# Editing a nanobody against a DUF2917 protein

The target is a DUF2917 domain-containing protein from Rhizobacter sp., and the binder is a 124-residue nanobody.

Target sequence: MRLTSAPQTAHLQRNQTFNLRARKGQRVEVRTGQVWITQDGDPRDVILDANQCFTLDRSGHALVSALEDASFVLRDAAEVAKAAAVARRTLGGALAPSCAY

Starting nanobody: QVQLQESGGGLVQAGGSLRLSCAASGRGFSDYLMGWFRQAPGKEREFVATVFSSGSRAVYADFVKGRFTLSRDNAKNMVYLQMNSLKPEDTAVYYCGAIYDYGNVNYDEDYDYWGQGTQVTVSS

This is the structural model for those sequences.
């Protein structure tokens, strides 16, 4: 059994960059602003606006760069699965966050 | 754990160039994000640049404006900061830093390891 902290919102001023050590299944959920996500060794450029998310599908470092003042939450794979299960039972899936990627 | 040692600082005239090196020893160099900060007298340490573990992407502070290029050689456990078109405002002690887990790359308190620094002085 693993104990995890509640996710915290990271805040970035325009042109700041947040580094994370990615694990597959973690999800970046943008709350405000716009970010650019790159995964180390991945040629894709992922652009997210507020209320969008992206599920990391590589190990290694990932950078979240603020294209304007932004905030986001990083969720573990277990948290993503738990939140989806709770939303399905409580909300019928109607209010689940959108993940474009 | 990684240990970092900077080199390549010195005195240079405005408009000139310097190449700073950061030699890493210890295990797992290729697992770290590597960056440079600088500190002028009486000022806080400020972000210069950071590069991905593979070297595939680097991010730079706005003041760099294309003058500096950050690279790494994982076979040699080296990080390089090529500084061109130097200005007197670039005068500072330059520090190499490493981050393994997560944090804002622009904040020095989020880096896990630091070198001892190398002095760069740009004369007008």
């Amino acid at each position: 059994m693993r104990l995890t902290s509640a996710p915290q919102t990271a805040h970035l001023q325009r042109n700041q960059t947040f580094n994370l050590r990615a694990r597959k299944g973690q999800r970046v959920e943008v709350r405000t602003g716009q970010v650019w996500i790159t995964q180390d060794g991945d040629p894709r450029d992922v652009i997210l606006d507020a209320n969008q998310c992206f599920t990391l599908d590589r190990s290694g470092h990932a950078l979240v760069s603020a294209l304007e003042d932004a905030s986001f939450v990083l969720r573990d794979a277990a948290e993503v699965a738990k939140a989806a299960a709770v939303a399905r039972r409580t909300l019928g899936g109607a209010l689940a966050p959108s993940c474009a990627y | 754990q990684v240990q970092l040692q900077e080199s390549g600082g010195g005195l240079v005239q405005a408009g000139g160039s310097l190449r700073l090196s950061c030699a890493a020893s210890g295990r797992g160099f290729s697992d770290y994000l590597m960056g440079w900060f600088r500190q002028a007298p009486g000022k806080e340490r400020e972000f210069v640049a950071t590069v991905f573990s593979s070297g595939s992407r680097a991010v730079y502070a706005d003041f760099v404006k294309g003058r500096f290029t950050l690279s790494r050689d994982n076979a040699k456990n080296m990080v390089y900061l090529q500084m061109n078109s130097l200005k007197p405002e670039d005068t500072a002690v330059y520090y190499c830093g490493a981050i393994y887990d997560y944090g804002n790359v622009n904040y020095d308190e989020d880096y896990d390891y630091w070198g001892q620094g190398t002095q760069v002085t740009v004369s007008s």

The site consists mostly of target strand residues, including N15 to R21, W36, T38, H61 to L63 and S65, along with a loop from D40 to D42. Numbering runs sequentially along each chain, with no antibody scheme. All structures and outcomes here are computed, and none has been confirmed by experiment. Each mutant is built on the current lead and compared with it, beginning with the starting nanobody.

1. F52R and Y102R replace two aromatic residues: F52 in CDR2 lies against target T38, Q39, D40 and H61 to L63, and Y102 in CDR3 against target F18 and L20. Would this swap improve the current lead? No, it is predicted to be a large setback. No reliable pose emerges, perhaps because charged arginine suits these partly hydrophobic surfaces poorly.

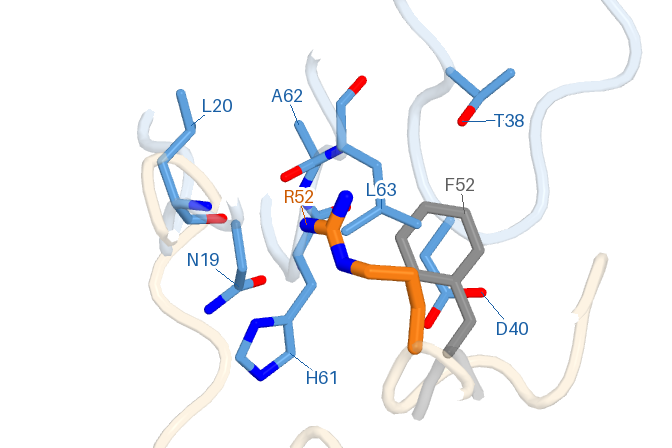
F52R, laid onto the earlier pose near target T38, D40, H61 and L63, with the old side chain gray, the new one orange and target residues blue. Throughout, dashed lines are the polar contacts of just the one model drawn; the discussion ignores those that don't recur across predictions.

2. Next come S53Q and N106Y. In CDR2, S53 hydrogen-bonds to target D40 and H61, while N106 in CDR3 rests on target Q16 and bonds to the backbone of T17. Better, worse or a tie? Much worse, by prediction. The complex has no dependable placement, and either larger side chain might disrupt these close polar contacts.

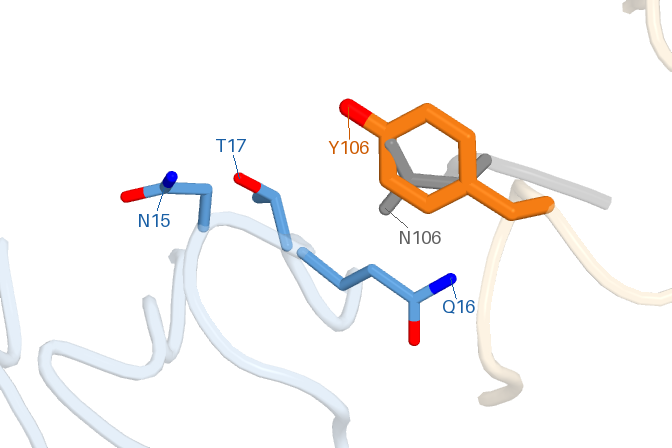
N106Y beside target N15, Q16 and T17.

3. This mutant combines R57H, I99L, G103Y and N104V. R57 in CDR2 lies across target W36, T38 and L63, bonding to T38 and S65. In CDR3, I99 grazes target N19 and H61, G103 pairs backbone to backbone with N19, and N104 bonds to Q16. What happens to binding? It probably deteriorates sharply. With four edits and no trustworthy pose, the cause cannot be isolated.

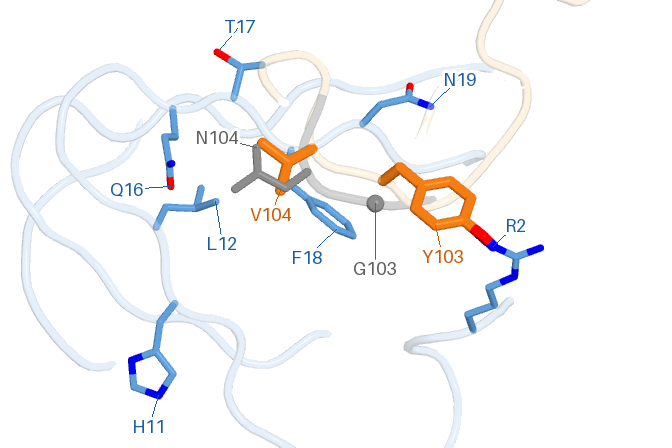
N104V and G103Y near target Q16, T17, F18 and N19.

4. Would you regret ordering D31E, Y100E, G103Y and Y107N together? D31 in CDR1 has a salt bridge to target R21 and backbone bonds to R21 and H61. In CDR3, Y100 leans on target R21, G103 pairs with N19, and Y107 touches Q16. You probably would, as predicted binding falls steeply. The pose is again uncertain. G103Y recurs, hinting that a ring may not fit where the backbones meet.

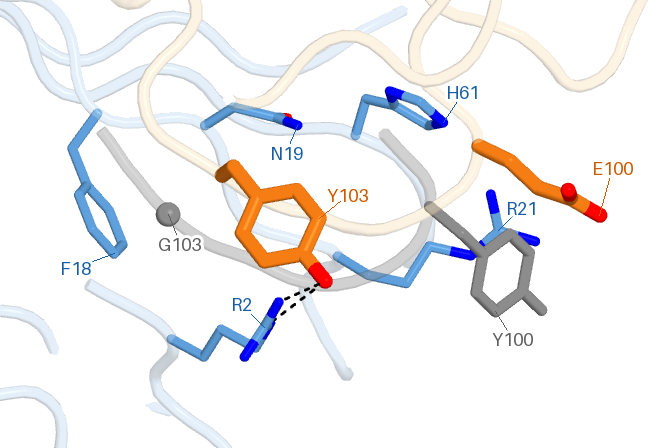
G103Y and Y100E near target F18, N19, R21 and H61.

5. V59I enlarges a CDR2 residue that brushes target T17 and L63, and Y100A removes the ring beside target R21. Is this a stronger binder or a weaker one? Neither, as predicted binding is about equal. I59 settles against T17 and L63, A100 bonds to R21 through its backbone, and binder R57 gains a salt bridge to target D45. The ring seems dispensable, though gains could be masking its loss. The current lead stays.

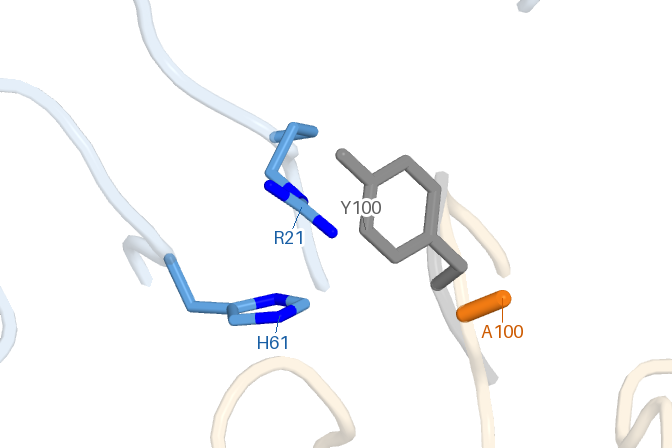
Y100A near target R21 and H61.

6. L33A trims a CDR1 residue touching target N19, and F52M replaces the ring spanning target T38 to D40 and H61 to L63. Would these edits improve the current lead? Yes, the prediction is an improvement, and this mutant takes over. A33 still touches N19. M52 gives up T38 and Q39 but keeps the rest, and binder S53 now packs against target H61. Flexible methionine may fit this patch more easily, although the two edits share the credit.

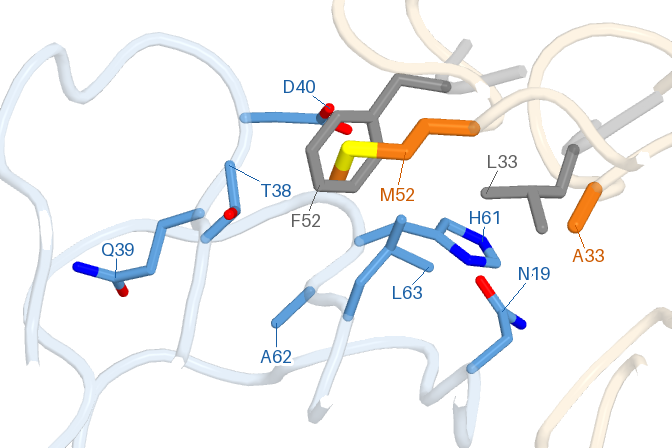
F52M and L33A among target N19, T38, D40, H61, A62 and L63.

7. Consider Y32H, S53Y, S56L and V105I. Y32 in CDR1 has no lasting contact, while S53 touches target H61 and its CDR2 neighbour S56 bonds to D40. V105 in CDR3 pairs with the backbone of target T17 and packs against T17 and N19. Better, worse or level? The prediction is far worse. I105 keeps its contacts and Y53 adds a bond to N19, but H32 and L56 hold nothing steadily. Binder S54 also loses a bond to D40, suggesting that this acidic loop prefers small hydroxyl-bearing partners.

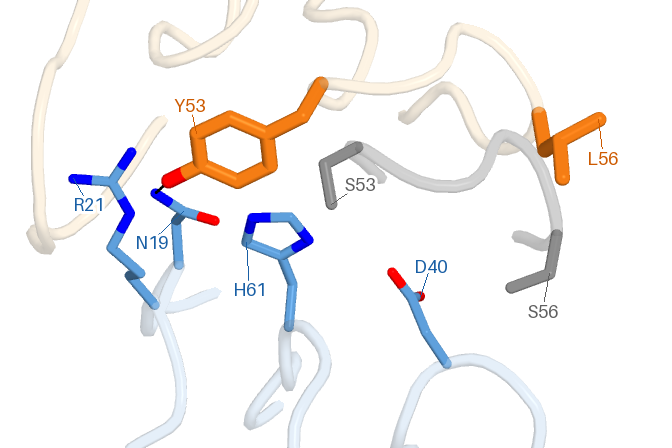
S53Y and S56L near target N19, R21, D40 and H61.

8. What do A33L, Y100N, G103D and V105A do to binding? A33 touches target N19, Y100 packs against and bonds to R21, and G103 and V105 pair with the backbone at N19 and T17. Binding is expected to deteriorate badly. No convincing pose remains. Altering two residues that pair with the same target strand is a plausible cause.

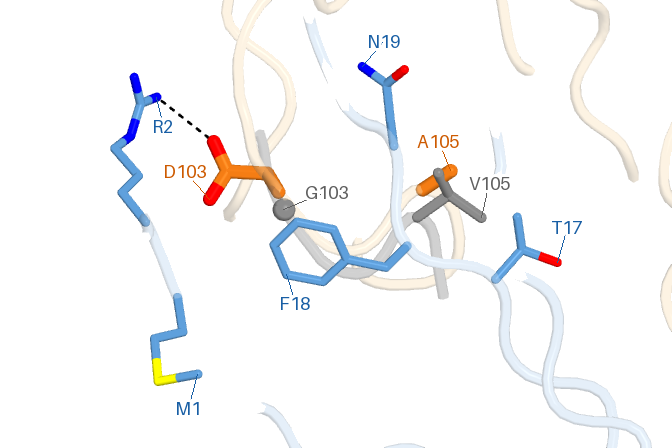
G103D and V105A along target T17, F18 and N19.

9. R57N shortens the arginine that reaches target W36, T38, L63 and S65, and D101G strips a CDR3 residue whose backbone pairs with target R21. Is this an order to regret? Probably, since predicted binding gets much worse. N57 only skims T38, and G101 bonds to N19 instead of R21. Asparagine likely cannot match arginine's combination of a long packing surface and a hydrogen-bonding tip, though the glycine may contribute too.

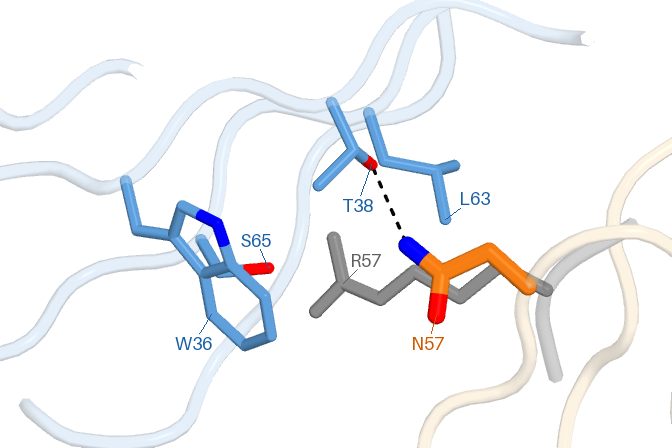
R57N facing target W36, T38, L63 and S65.

10. Y102P and G103S edit neighbours: Y102 covers target L3, F18 and L20, and G103 pairs with N19. Stronger or weaker than the current lead? Far weaker, according to the prediction. The binder finds no reliable position. Proline restricts the backbone and serine lacks glycine's freedom, so either could distort the pairing.

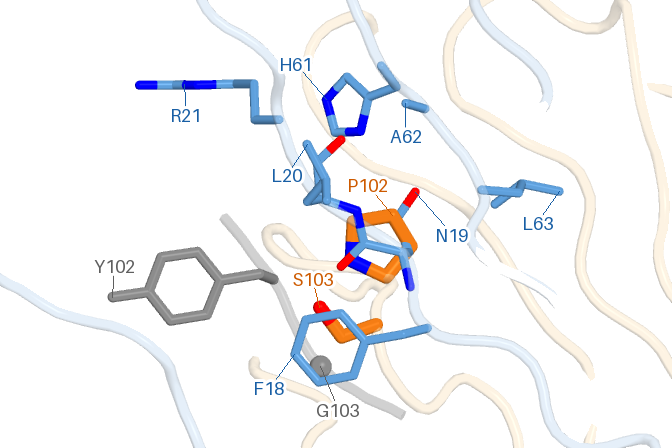
Y102P and G103S, laid onto the earlier pose beside target F18, N19, L20 and R21.

11. D31H changes a residue whose backbone bonds to target H61, and V105I enlarges the valine against target T17 and N19. Would this make a better lead? No, a major setback is predicted. The pose shifts, neither new residue keeps a steady contact, and binder M52 loses target H61 and A62. I105 held its contacts in mutant 7, which casts some suspicion on H31, perhaps for removing a negative charge near target R21.

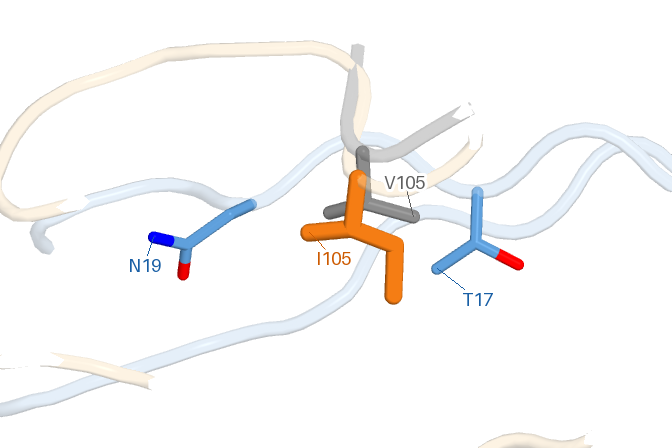
V105I with target T17 and N19.

12. Now take A33L, S56T, Y100E and N106Q. A33 touches target N19, S56 bonds to D40, Y100 engages R21, and N106 contacts Q16 and the backbone of T17. Better, worse or tied? Better, by prediction, and all four edits carry forward. L33 still touches N19, T56 bonds to the backbone of target G41, and E100 bonds to R21 through its own backbone. Q106 adds a bond to the backbone of target N15, while binder S53 and S54 gain backbone bonds to D40. This wider polar network may explain the gain. With leucine restored at 33, M52 is the edit that survives from mutant 6.

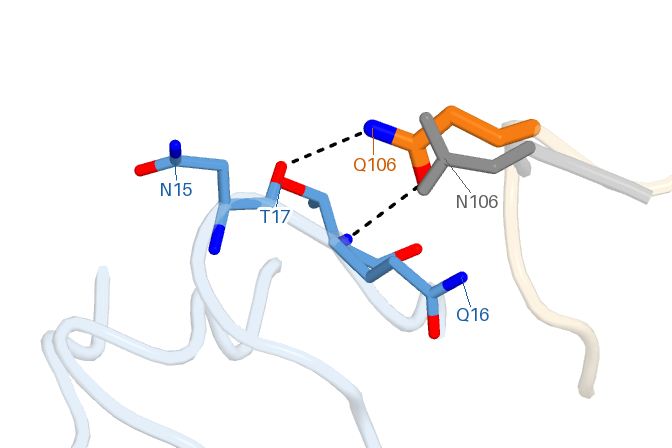
N106Q beside target N15, Q16 and T17.

13. Here the edits are D31N, R57K, D101Q and G103H. D31 bonds to target H61, R57 spans W36, T38, L63 and S65, D101 holds N19 and R21, including a salt bridge to the latter, and G103 pairs with N19. How does binding respond? It likely deteriorates a great deal. There is no credible pose to inspect. Three edits look conservative, but the fourth again puts a side chain on the tightly paired glycine.

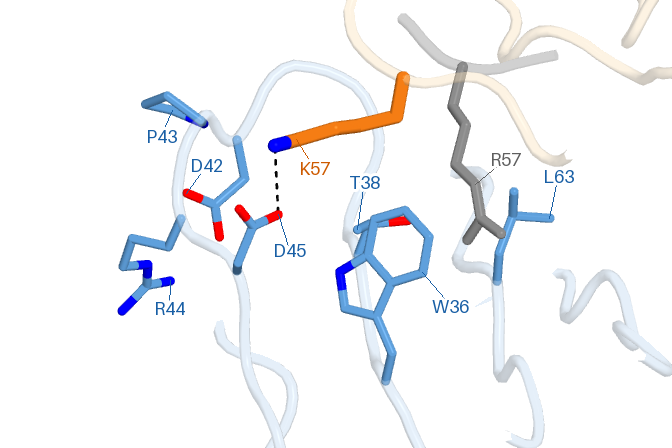
R57K near target W36, T38, D45 and L63.

14. I99L reshapes a side chain that only grazes target N19 and H61, and Y102A removes the ring lying on target F18, L20 and L74. Would you regret this pair? No, predicted binding improves, and it becomes the current lead. L99 packs against N19 and binder L33 reaches H61. A102 retains only F18, and binder D101 loses its bonds to R21. Leucine may fit better around N19, but the contacts do not fully explain the gain.

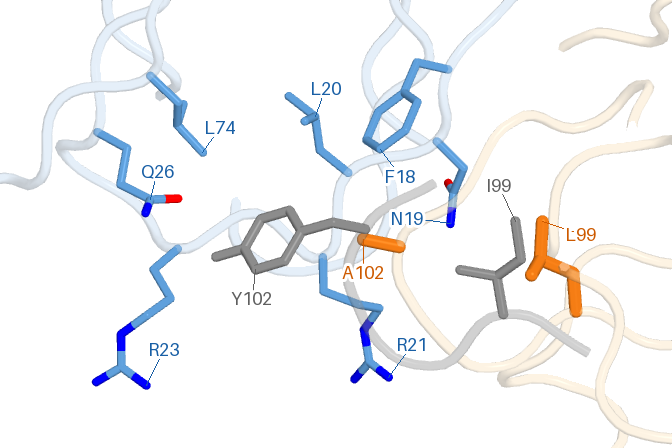
Y102A and I99L near target F18, N19, L20 and L74.

15. D101Y and N104Y add two rings to CDR3, where D101 bonds to target N19 through its backbone and N104 lightly touches target L12 and Q16 to F18. Stronger or weaker? Neither, with equivalent binding predicted. Y101 keeps the backbone bond, which plausibly explains its tolerance. Y104 packs against L12 and F18 and bonds to the backbone of target H11, without net benefit. The current lead stands.

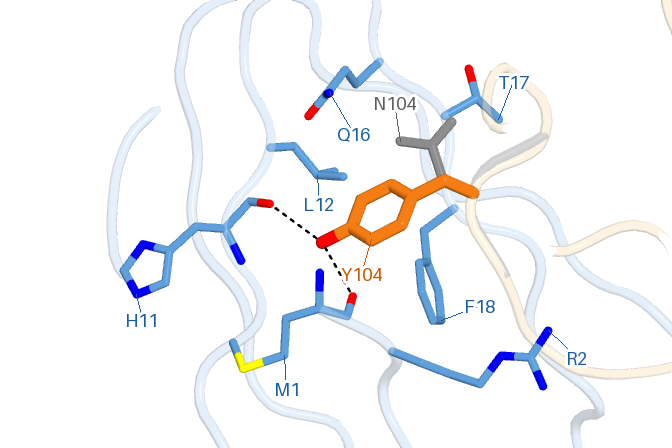
N104Y near target H11, L12 and F18.

16. This mutant carries L33D, S53Q, R57M and V105L. L33 lies against target N19 and H61, S53 bonds to D40, R57 spans W36, T38, L63 and S65, and V105 holds T17. Would it improve on the current lead? No, the predicted setback is large. In a shifted pose, D33 gains a salt bridge to target R21, Q53 trades D40 for R21 and H61, and L105 keeps T17. M57 touches only D40 and L63, and binder M52 loses T38 and D40. The new contacts apparently cannot repay the disruption of CDR2.

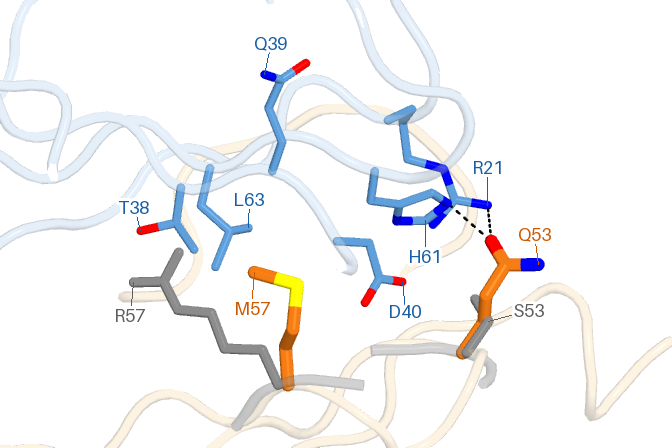
R57M and S53Q near target R21, T38, D40, H61 and L63, with the old binder laid onto the new pose.

The best design overall is mutant 14, carrying F52M, S56T, I99L, Y100E, Y102A and N106Q. Its modelled interface is confident, and it is predicted to bind far better than the starting nanobody.

Final sequence: QVQLQESGGGLVQAGGSLRLSCAASGRGFSDYLMGWFRQAPGKEREFVATVMSSGTRAVYADFVKGRFTLSRDNAKNMVYLQMNSLKPEDTAVYYCGALEDAGNVQYDEDYDYWGQGTQVTVSS

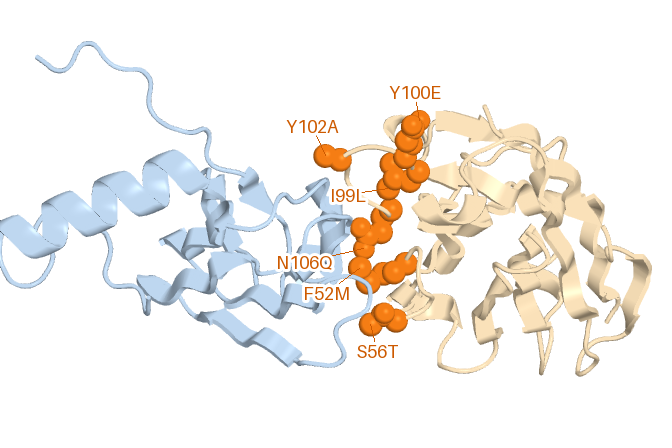
The final complex, with the target pale blue, the binder pale orange and side chains that differ from the start as orange spheres.

The predictions favor a CDR3 that pairs with the target's backbone, through glycine at binder position 103 against N19 and valine at 105 against T17. Glutamine at 106 extends the bonding to target N15, and leucines at 33 and 99 suit N19. Positions 100 to 102 and 104 are more forgiving and seem not to need aromatic rings.

In CDR2, they favor methionine at 52 against target T38, A62 and L63, small hydroxyl side chains at 53, 54 and 56 for target D40 and G41, and arginine at 57 across target W36, T38, L63 and S65. Avoid adding a side chain at 103, enlarging S53, or replacing D31, R57 or V105. Every mutant that did so fared far worse in prediction, although each carried other edits as well.